# Designing a Two-Helix Grip on a GCN5-Related N-Acetyltransferase

One tyrosine stands out on this patch of the target, the only aromatic side chain among alanines, leucines and prolines. The target is a GCN5-related N-acetyltransferase from Rhodospirillales, possibly one domain of a longer protein. Enzymes of this family move an acetyl group from acetyl-CoA to a substrate. The structures are computed models, and each effect on binding described here is likewise read from a computed interface score, not measured at the bench.

Target sequence: MIAPNPWRAMTAQDLALTYPLGEEIHSGFPESPAVQPERLALFPAGCRVAEDAKGTLLGYCISHPGVSGRPPALDSLLGGLPAGADCLYIHDVCLRREARGQGLVGLLLGALADLARDHGLGALALTAVGGADGVWRRHGFTDQPIDAALRAKLASYRGIALPMVRRL

The binder is an 81-residue minibinder.

Starting binder sequence: MSKEEIEKIKKELEELKKLREKYEKIFKELKEELKKAKEKNPDPNSKEVQEAASKLKNHYMEMIFNILDIFEKKRKLKAAQ

The predicted pose of the binder on its target:
């Protein structure tokens, strides 16, 4: 019987599997090998892996407290969690092709919404790239306004990047 | 934490950072080897691709713990201030 929620806490050992998966799936958006370990160390509660019933990796998520409208630059280390965090920033959601369309994103977002509420954070936020904005709209995300400071930050993103938010 | 403990952590951190630099060079080399193996034989099940992928994975496992050790040492020094 498949567990009702395939998502579990990420461990350091999982990083040997999640990093290459991210390189495969996000081939246009390479990241330093230090980014995922740093995120896990800074906010373990926001870092999760999805597995099938046999323990095979289906995907991962990296999230952390953030400031709405002020996402980290692409391929950057945080150095620490930001002061004045008001949202849970979803840095990365990565699923194997065969794991898509099975409700995993919905289950993840439910868990992340609970996590955000437990930490007094009023929103989920992300930056959609590569045409992924439709997926997030179906899950209740809407466009964030882009001021000059945010536009400058988005310059680190290759191609079109769309900051999005879901109020809780 | 004592002054002696702080200086020990600083020295350990310095050595971990030197090791980190060495690991980064090897990591870049192994990524290039995997890229070349895939270009030469694009079958992901080929022996050449599997061997290159395994070397990179094993090396990254060492890097993960080095990176985490560095972060933990930095956290301890910051908390001692």
């Amino acid at each position: 019987m498949i567990a009702p929620n395939p998502w579990r806490a990420m461990t350091a050992q999982d990083l040997a599997l999640t990093y290459p998966l991210g390189e495969e799936i996000h081939s246009g958006f390479p990241e330093s090998p230090a980014v995922q370990p740093e995120r896990l160390a800074l906010f373990p509660a926001g870092c999760r892996v999805a597995e099938d019933a046999k323990g095979t990796l289906l995907g991962y998520c990296i999230s952390h407290p953030g400031v709405s409208g002020r996402p980290p630059a692409l391929d950057s280390l945080l150095g620490g969690l930001p002061a004045g965090a008001d949202c849970l920033y979803i840095h990365d959601v990565c699923l194997r092709r065969e794991a898509r369309g099975q409700g995993l994103v919905g289950l993840l977002l439910g868990a992340l919404a609970d996590l955000a509420r437990d930490h007094g954070l009023g929103a989920l936020a992300l930056t959609a790239v590569g045409g992924a904005d439709g997926v997030w709209r179906r899950h209740g995300f809407t466009d964030q306004p882009i001021d000059a400071a945010l536009r400058a930050k988005l310059a680190s993103y290759r191609g079109i990047a769309l900051p999005m938010v879901r109020r809780l | 934490m004592s002054k002696e403990e702080i200086e020990k952590i600083k020295k350990e951190l310095e050595e971990l950072k030197k090791l980190r630099e060495k690991y980064e060079k090897i990591f870049k080399e192994l990524k290039e080897e995997l890229k070349k193996a895939k270009e030469k034989n694009p079958d992901p099940n080929s022996k050449e691709v599997q061997e290159a992928a395994s070397k990179l994975k094993n090396h990254y496992m060492e890097m993960i713990f080095n990176i985490l050790d560095i972060f933990e040492k930095k956290r301890k020094l910051k908390a001692a201030q």

The tyrosine is the target's Y19. In the starting model, the binder's F27, on helix 1, and Y60, on helix 2, both lie against it and the neighboring P33. Further along helix 2, I64, I67, L68 and F71 follow a mostly hydrophobic surface from L15 to A41. At the edge, the binder's K31 forms a salt bridge with the target's E23.

Each candidate below changes two binder residues in the current lead.

## 1. K57Y and I67V

Both mutations are on helix 2. In the starting design, K57 rests on the target's A16, and I67 fills the space beside A34 and P37.

The candidate ranks far worse, so the starting design remains the current lead. The model settles on no reliable placement for the pair, leaving no new contacts to interpret. One possible reason is size: tyrosine is bulky beside a small alanine, while valine fills less space than isoleucine.

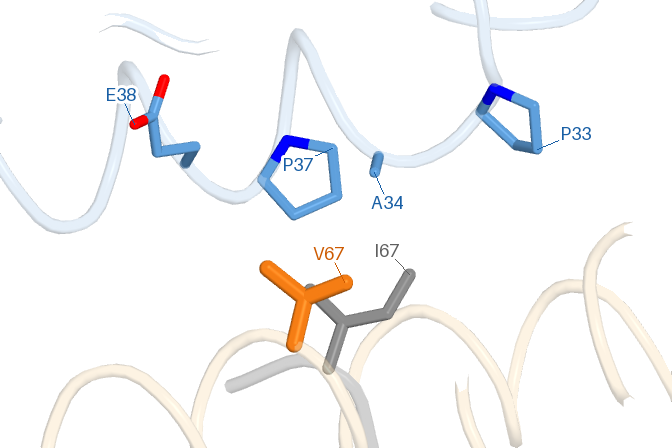
Close-up of I67V near the target's P33, A34, P37 and E38, with the old side chain in gray, the new one in orange and target residues in blue. The close-ups each come from a single predicted structure, whose polar contacts are dashed; a bond that most other predictions lack is treated as absent in the text.

## 2. Y60F and L68I

Y60 touches the target's A16, Y19 and P33, and its side chain hydrogen-bonds to the backbone of P33. L68 sits against P37.

This candidate is inferior by the score, and the starting design stays in place. F60 keeps all three packing contacts but, without a hydroxyl, cannot make the hydrogen bond. I68 makes only marginal contact with A12 and P37. Either loss could contribute, and the pair does not separate them.

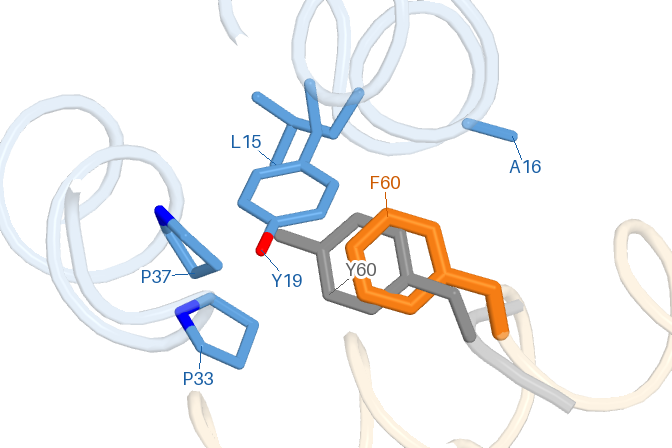
Close-up of Y60F with the target's L15, A16, Y19, P33 and P37.

## 3. I64V and F71Q

I64 lies against the target's L15 and A16. F71, one of the last contacting residues on helix 2, covers A41.

The pair is predicted to be beneficial, and both mutations carry forward into a new current lead. V64 now touches L15 and P37, while Q71 still covers A41. L68 shifts from P37 to A41, and Y60 loses its hydrogen bond to P33. The smaller valine may let the helix settle differently, though the contacts alone do not prove it.

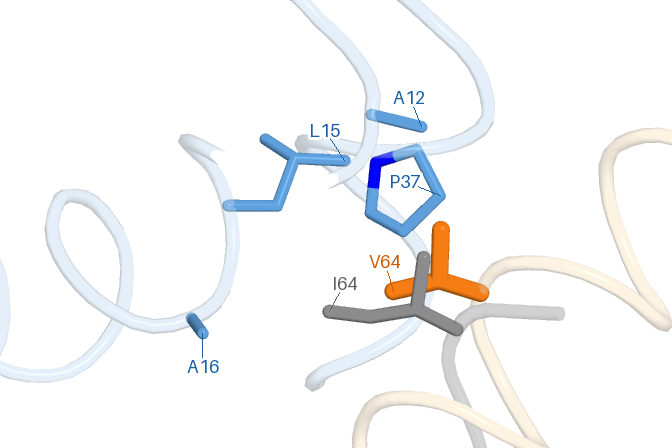
Close-up of I64V with the target's A12, L15, A16 and P37.

## 4. F27H and Y60I

These mutations replace the two binder aromatics beside the target's Y19. F27 touches Y19 and P33; Y60 reaches L15, A16, Y19 and P33.

The candidate is predicted to be strongly deleterious, and the current lead is unchanged. The model gives no dependable pose, so individual contacts cannot be compared. A likely factor is the loss of aromatic, hydrophobic surface, but the result belongs to the pair.

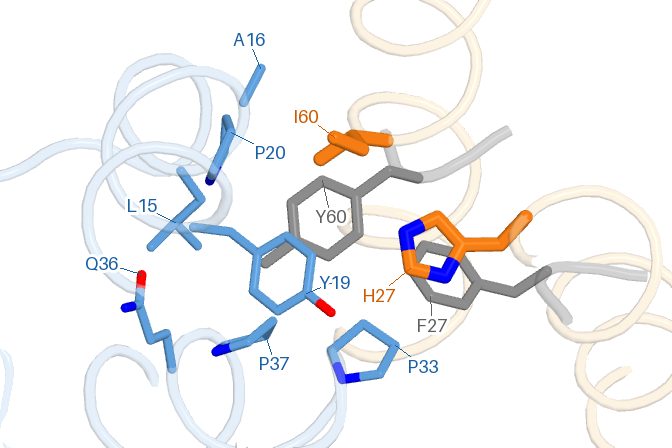
Close-up of Y60I and F27H with the target's L15, A16, Y19, P20, P33, Q36 and P37.

## 5. E24A and I67Y

E24, on helix 1, only grazes the target's A34. I67 is more deeply engaged, touching A34, P37 and E38.

By the score this candidate is far inferior, and neither mutation is kept. A24 has no lasting contact. Y67 holds P37 and E38 but loses A34, and Y60 regains its hydrogen bond to the P33 backbone while giving up A16. Tyrosine may simply be too large for the space isoleucine occupied.

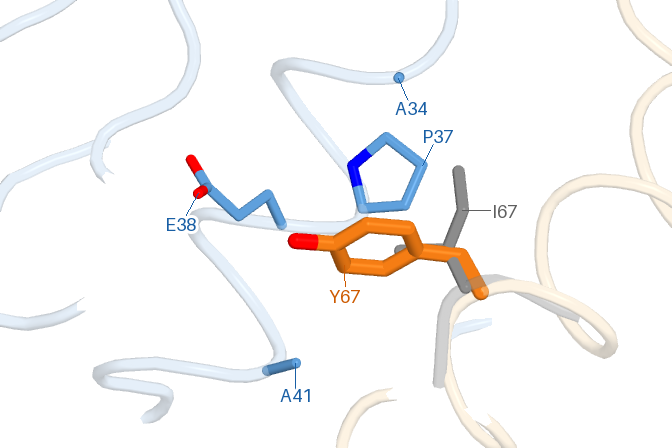
Close-up of I67Y with the target's A34, P37, E38 and A41.

## 6. R20E and R75I

R20, on helix 1, lies at the margin near the target's A34 and L77. R75, on helix 2, uses its side chain to hydrogen-bond to the backbone of A41.

The pair ranks worse, so the current lead stands. Neither new residue holds a stable contact with the target. Y60 again gains the P33 hydrogen bond and loses A16. Isoleucine's side chain cannot replace the hydrogen bond from R75, which may explain part of the drop.

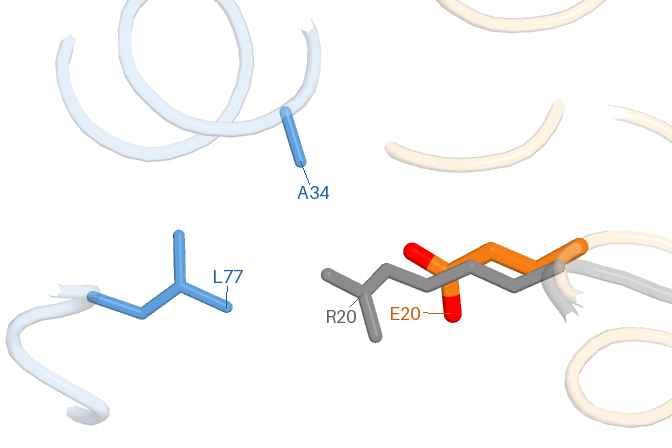
Close-up of R20E with the target's A34 and L77.

## 7. K57R and V64I

K57 touches the target's A16, and V64 touches L15 and P37. The second mutation restores the starting residue at position 64.

The candidate ranks far worse and is set aside. R57 has only slight contact with A16 and L17. I64 keeps L15 but not P37, which L68 now covers in exchange for A41. Q71 also leaves A41, for E38. The added bulk at both positions may push the helix out of its preferred placement.

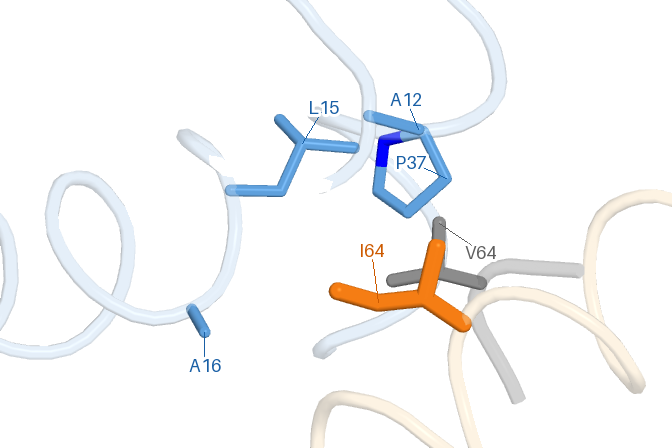
Close-up of V64I with the target's A12, L15, A16 and P37.

## 8. Y60F and M63I

Y60 covers the target's L15, A16, Y19 and P33, this time without a hydrogen bond in the current lead. M63 lies on P33.

The score finds this pair superior, and both mutations enter the current lead. F60 keeps all four contacts and I63 keeps P33. Elsewhere, E24 gains a hydrogen bond to S32, and K74 gains one to the backbone of G79. Since the hydroxyl of Y60 had no hydrogen-bonding partner on the target here, removing it probably costs little.

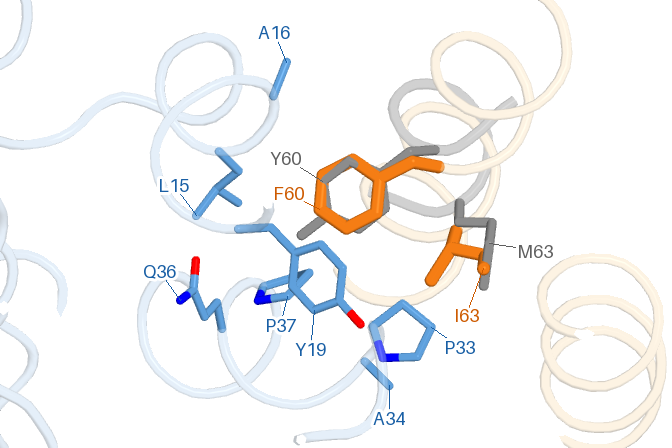
Close-up of Y60F and M63I with the target's L15, A16, Y19, P33, A34, Q36 and P37.

## 9. F27L and L68F

F27 touches the target's Y19 and P33, while L68 touches A41.

The pair is predicted to be neutral, and the current lead does not change. L27 retains both contacts. F68 spreads over A12, P37 and A41, while K31 packs against Y19 and hydrogen-bonds to it, and E24 now lies on P33. The wider reach of F68 may be offset by the smaller side chain at 27, but this pair cannot show that.

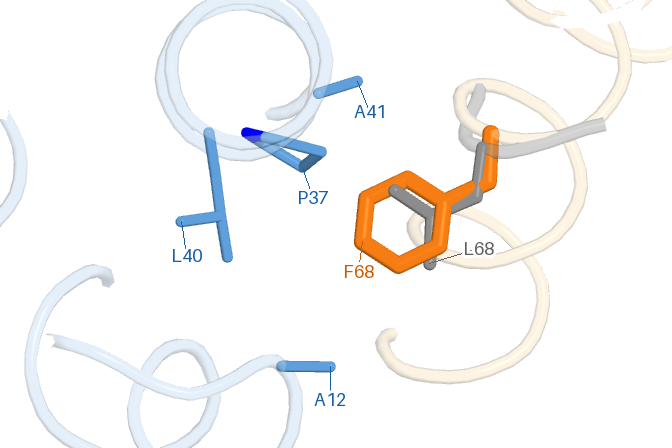
Close-up of L68F with the target's A12, P37, L40 and A41.

## 10. I63M and Q71F

I63 touches the target's P33, and Q71 lies over A41 and L42. Each mutation returns its position to the starting residue.

This candidate is predicted to be highly deleterious and is not adopted. M63 still meets P33, but F71 leaves A41 and L42 for E38. The hydrogen bonds from E24 to S32 and from K74 to G79 disappear, as does contact between I67 and E38. An aromatic ring beside a charged glutamate is plausibly a poor exchange.

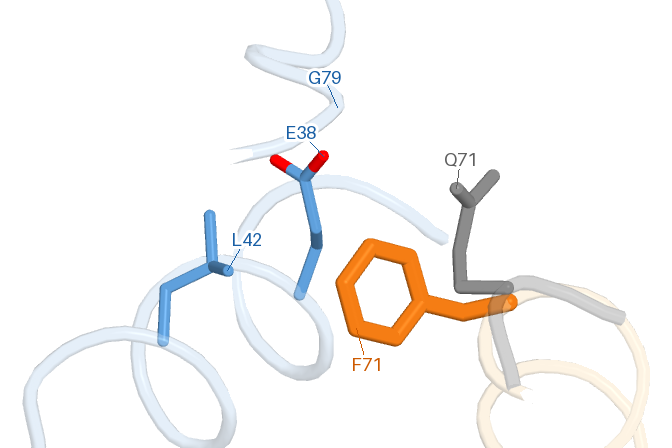
Close-up of Q71F with the target's E38, L42 and G79, the old binder laid onto the new pose.

## 11. K57F and F60M

K57 has only a light contact with the target's A16 in the current lead. F60 touches L15, A16, Y19 and P33.

The score places the candidate far below the current lead, which is retained. No trustworthy pose emerges, so there are no contacts to explain the result. Replacing a rigid aromatic ring with flexible methionine beside Y19 may contribute, as may the bulk of F57.

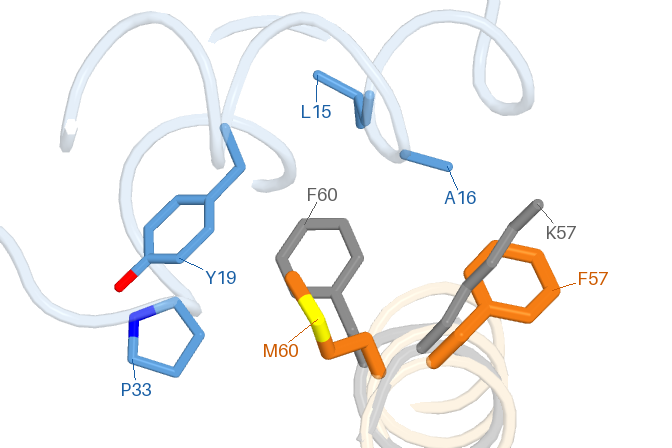
Close-up of F60M and K57F with the target's L15, A16, Y19 and P33, the variant laid onto the earlier design's pose.

## 12. E24I and L68F

E24 hydrogen-bonds to the target's S32, and L68 covers A41.

The candidate ranks better, and both mutations join the current lead. I24 gives up the hydrogen bond for light contact with S32, P33 and A34. F68 reaches A12, P37, L40 and A41, and K57 now rests on A16. Phenylalanine's larger hydrophobic surface suits these neighbors, a likely contribution, though the effect of E24I is not isolated.

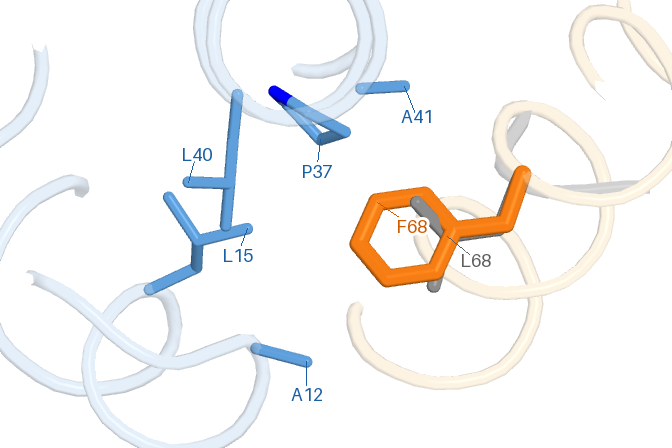
Close-up of L68F with the target's A12, L15, P37, L40 and A41.

## 13. I24T and I63F

I24 lightly touches the target's S32, P33 and A34, and I63 lies on P33.

This pair is predicted to be deleterious, leaving the current lead as it was. T24 has no persistent contact, whereas F63 covers both P33 and A34. F65 also gains A12, and R75 hydrogen-bonds to the A41 backbone. These gains do not explain the lower rank; the loss of hydrophobic surface at 24 is one possibility.

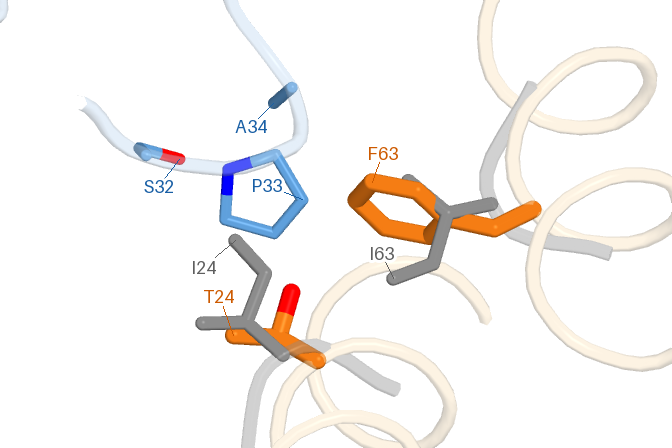
Close-up of I63F and I24T with the target's S32, P33 and A34.

## 14. F27L and F60I

F27 touches the target's Y19 and P33. F60 covers L15, A16, Y19 and P33.

The pair ranks worse, and neither mutation is carried forward. L27 preserves its contacts, but I60 loses L15 and P33 while picking up P20. I24 now lies on P33, M61 on A16, and K31 hydrogen-bonds to Y19; K74 loses its bond to G79. The smaller, nonaromatic side chain at 60 probably fills the site less well.

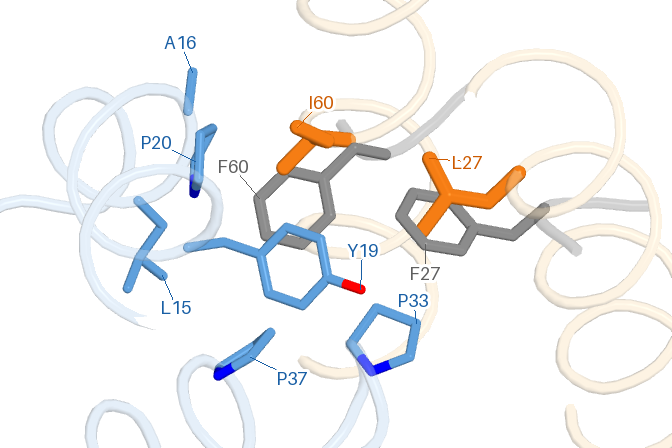
Close-up of F60I and F27L with the target's L15, A16, Y19, P20, P33 and P37.

## 15. I67K and Q71M

I67 touches the target's A34, P37 and E38, and Q71 touches A41 and L42.

By the score, the candidate is far inferior, so the current lead remains. The model offers no convincing pose from which to read new contacts. Lysine's charge is poorly suited to the hydrophobic surroundings of A34 and P37, a plausible but unisolated cause.

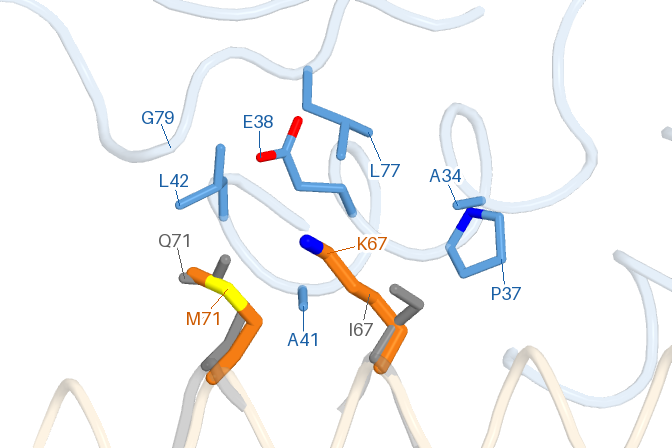
Close-up of I67K and Q71M with the target's A34, P37, E38, A41, L42, L77 and G79.

## 16. F27H and I63V

F27 touches the target's Y19 and P33, and I63 touches P33.

The pair is predicted to be neutral and does not replace the current lead. H27 keeps both contacts and V63 keeps P33. Histidine is still aromatic, and valine still hydrophobic, which may be why so little changes.

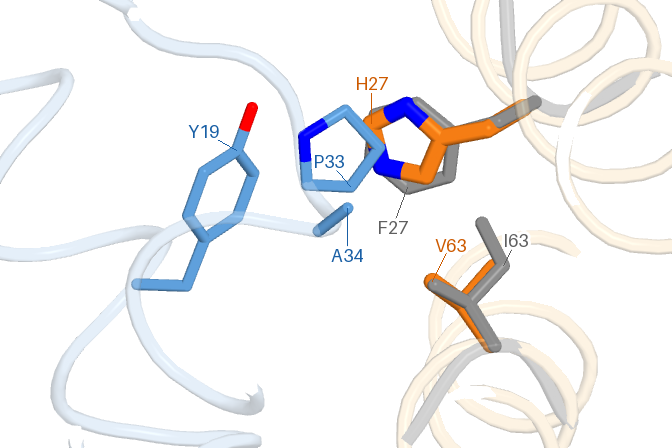
Close-up of F27H and I63V with the target's Y19, P33 and A34.

## The best design

The best-scoring design is the lead established by candidate 12. It combines E24I, Y60F, M63I, I64V, L68F and F71Q, and is predicted to be far superior to the starting design.

Final binder sequence: MSKEEIEKIKKELEELKKLREKYIKIFKELKEELKKAKEKNPDPNSKEVQEAASKLKNHFMEIVFNIFDIQEKKRKLKAAQ

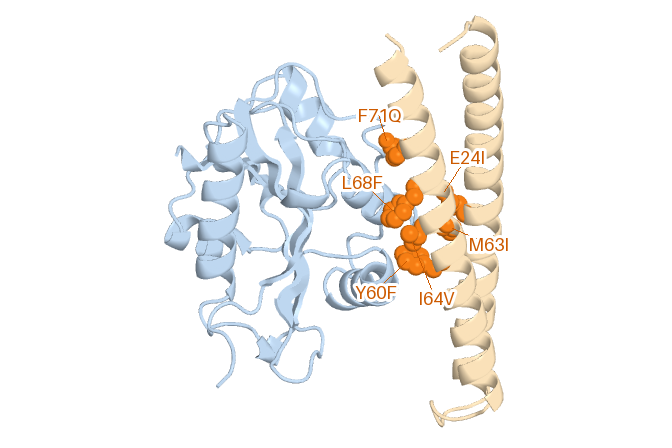
The whole final complex, with the target in pale blue, the binder in pale orange and side chains that differ from the start shown as orange spheres.

## What this target wants from a binder

The predictions favor a hydrophobic helix 2 with well-sized side chains. At 60, an aromatic residue suits the target's L15, A16, Y19 and P33; candidates with isoleucine or methionine there all rank lower. Y60F itself appears in both a worse and a better pair, so its effect depends on context or partner. At 67, isoleucine is favored beside A34, P37 and E38: valine, tyrosine and lysine all occur in far worse pairs.

Valine at 64 and phenylalanine at 68 suit the stretch from L15 to A41, although L68F is neutral in one pair and beneficial in another. At 71, glutamine over A41 and L42 is favored over phenylalanine or methionine. Position 63 favors isoleucine, with valine tolerated in a neutral pair. Lysine at 57 is best left alone, since tyrosine, arginine and phenylalanine all appear in far worse candidates.

On helix 1, F27 serves Y19 and P33 well, but leucine and histidine can each be neutral in the right pair. Isoleucine is the favored choice at 24, where contact is light. K31 opposite E23, and K74 near the G79 backbone, offer polar contacts at the edge and were never mutated.

Avoid excess bulk at 57, charge at 67 and the loss of the aromatic ring at 60. Because every candidate carries two mutations, these remain predicted preferences, not isolated effects.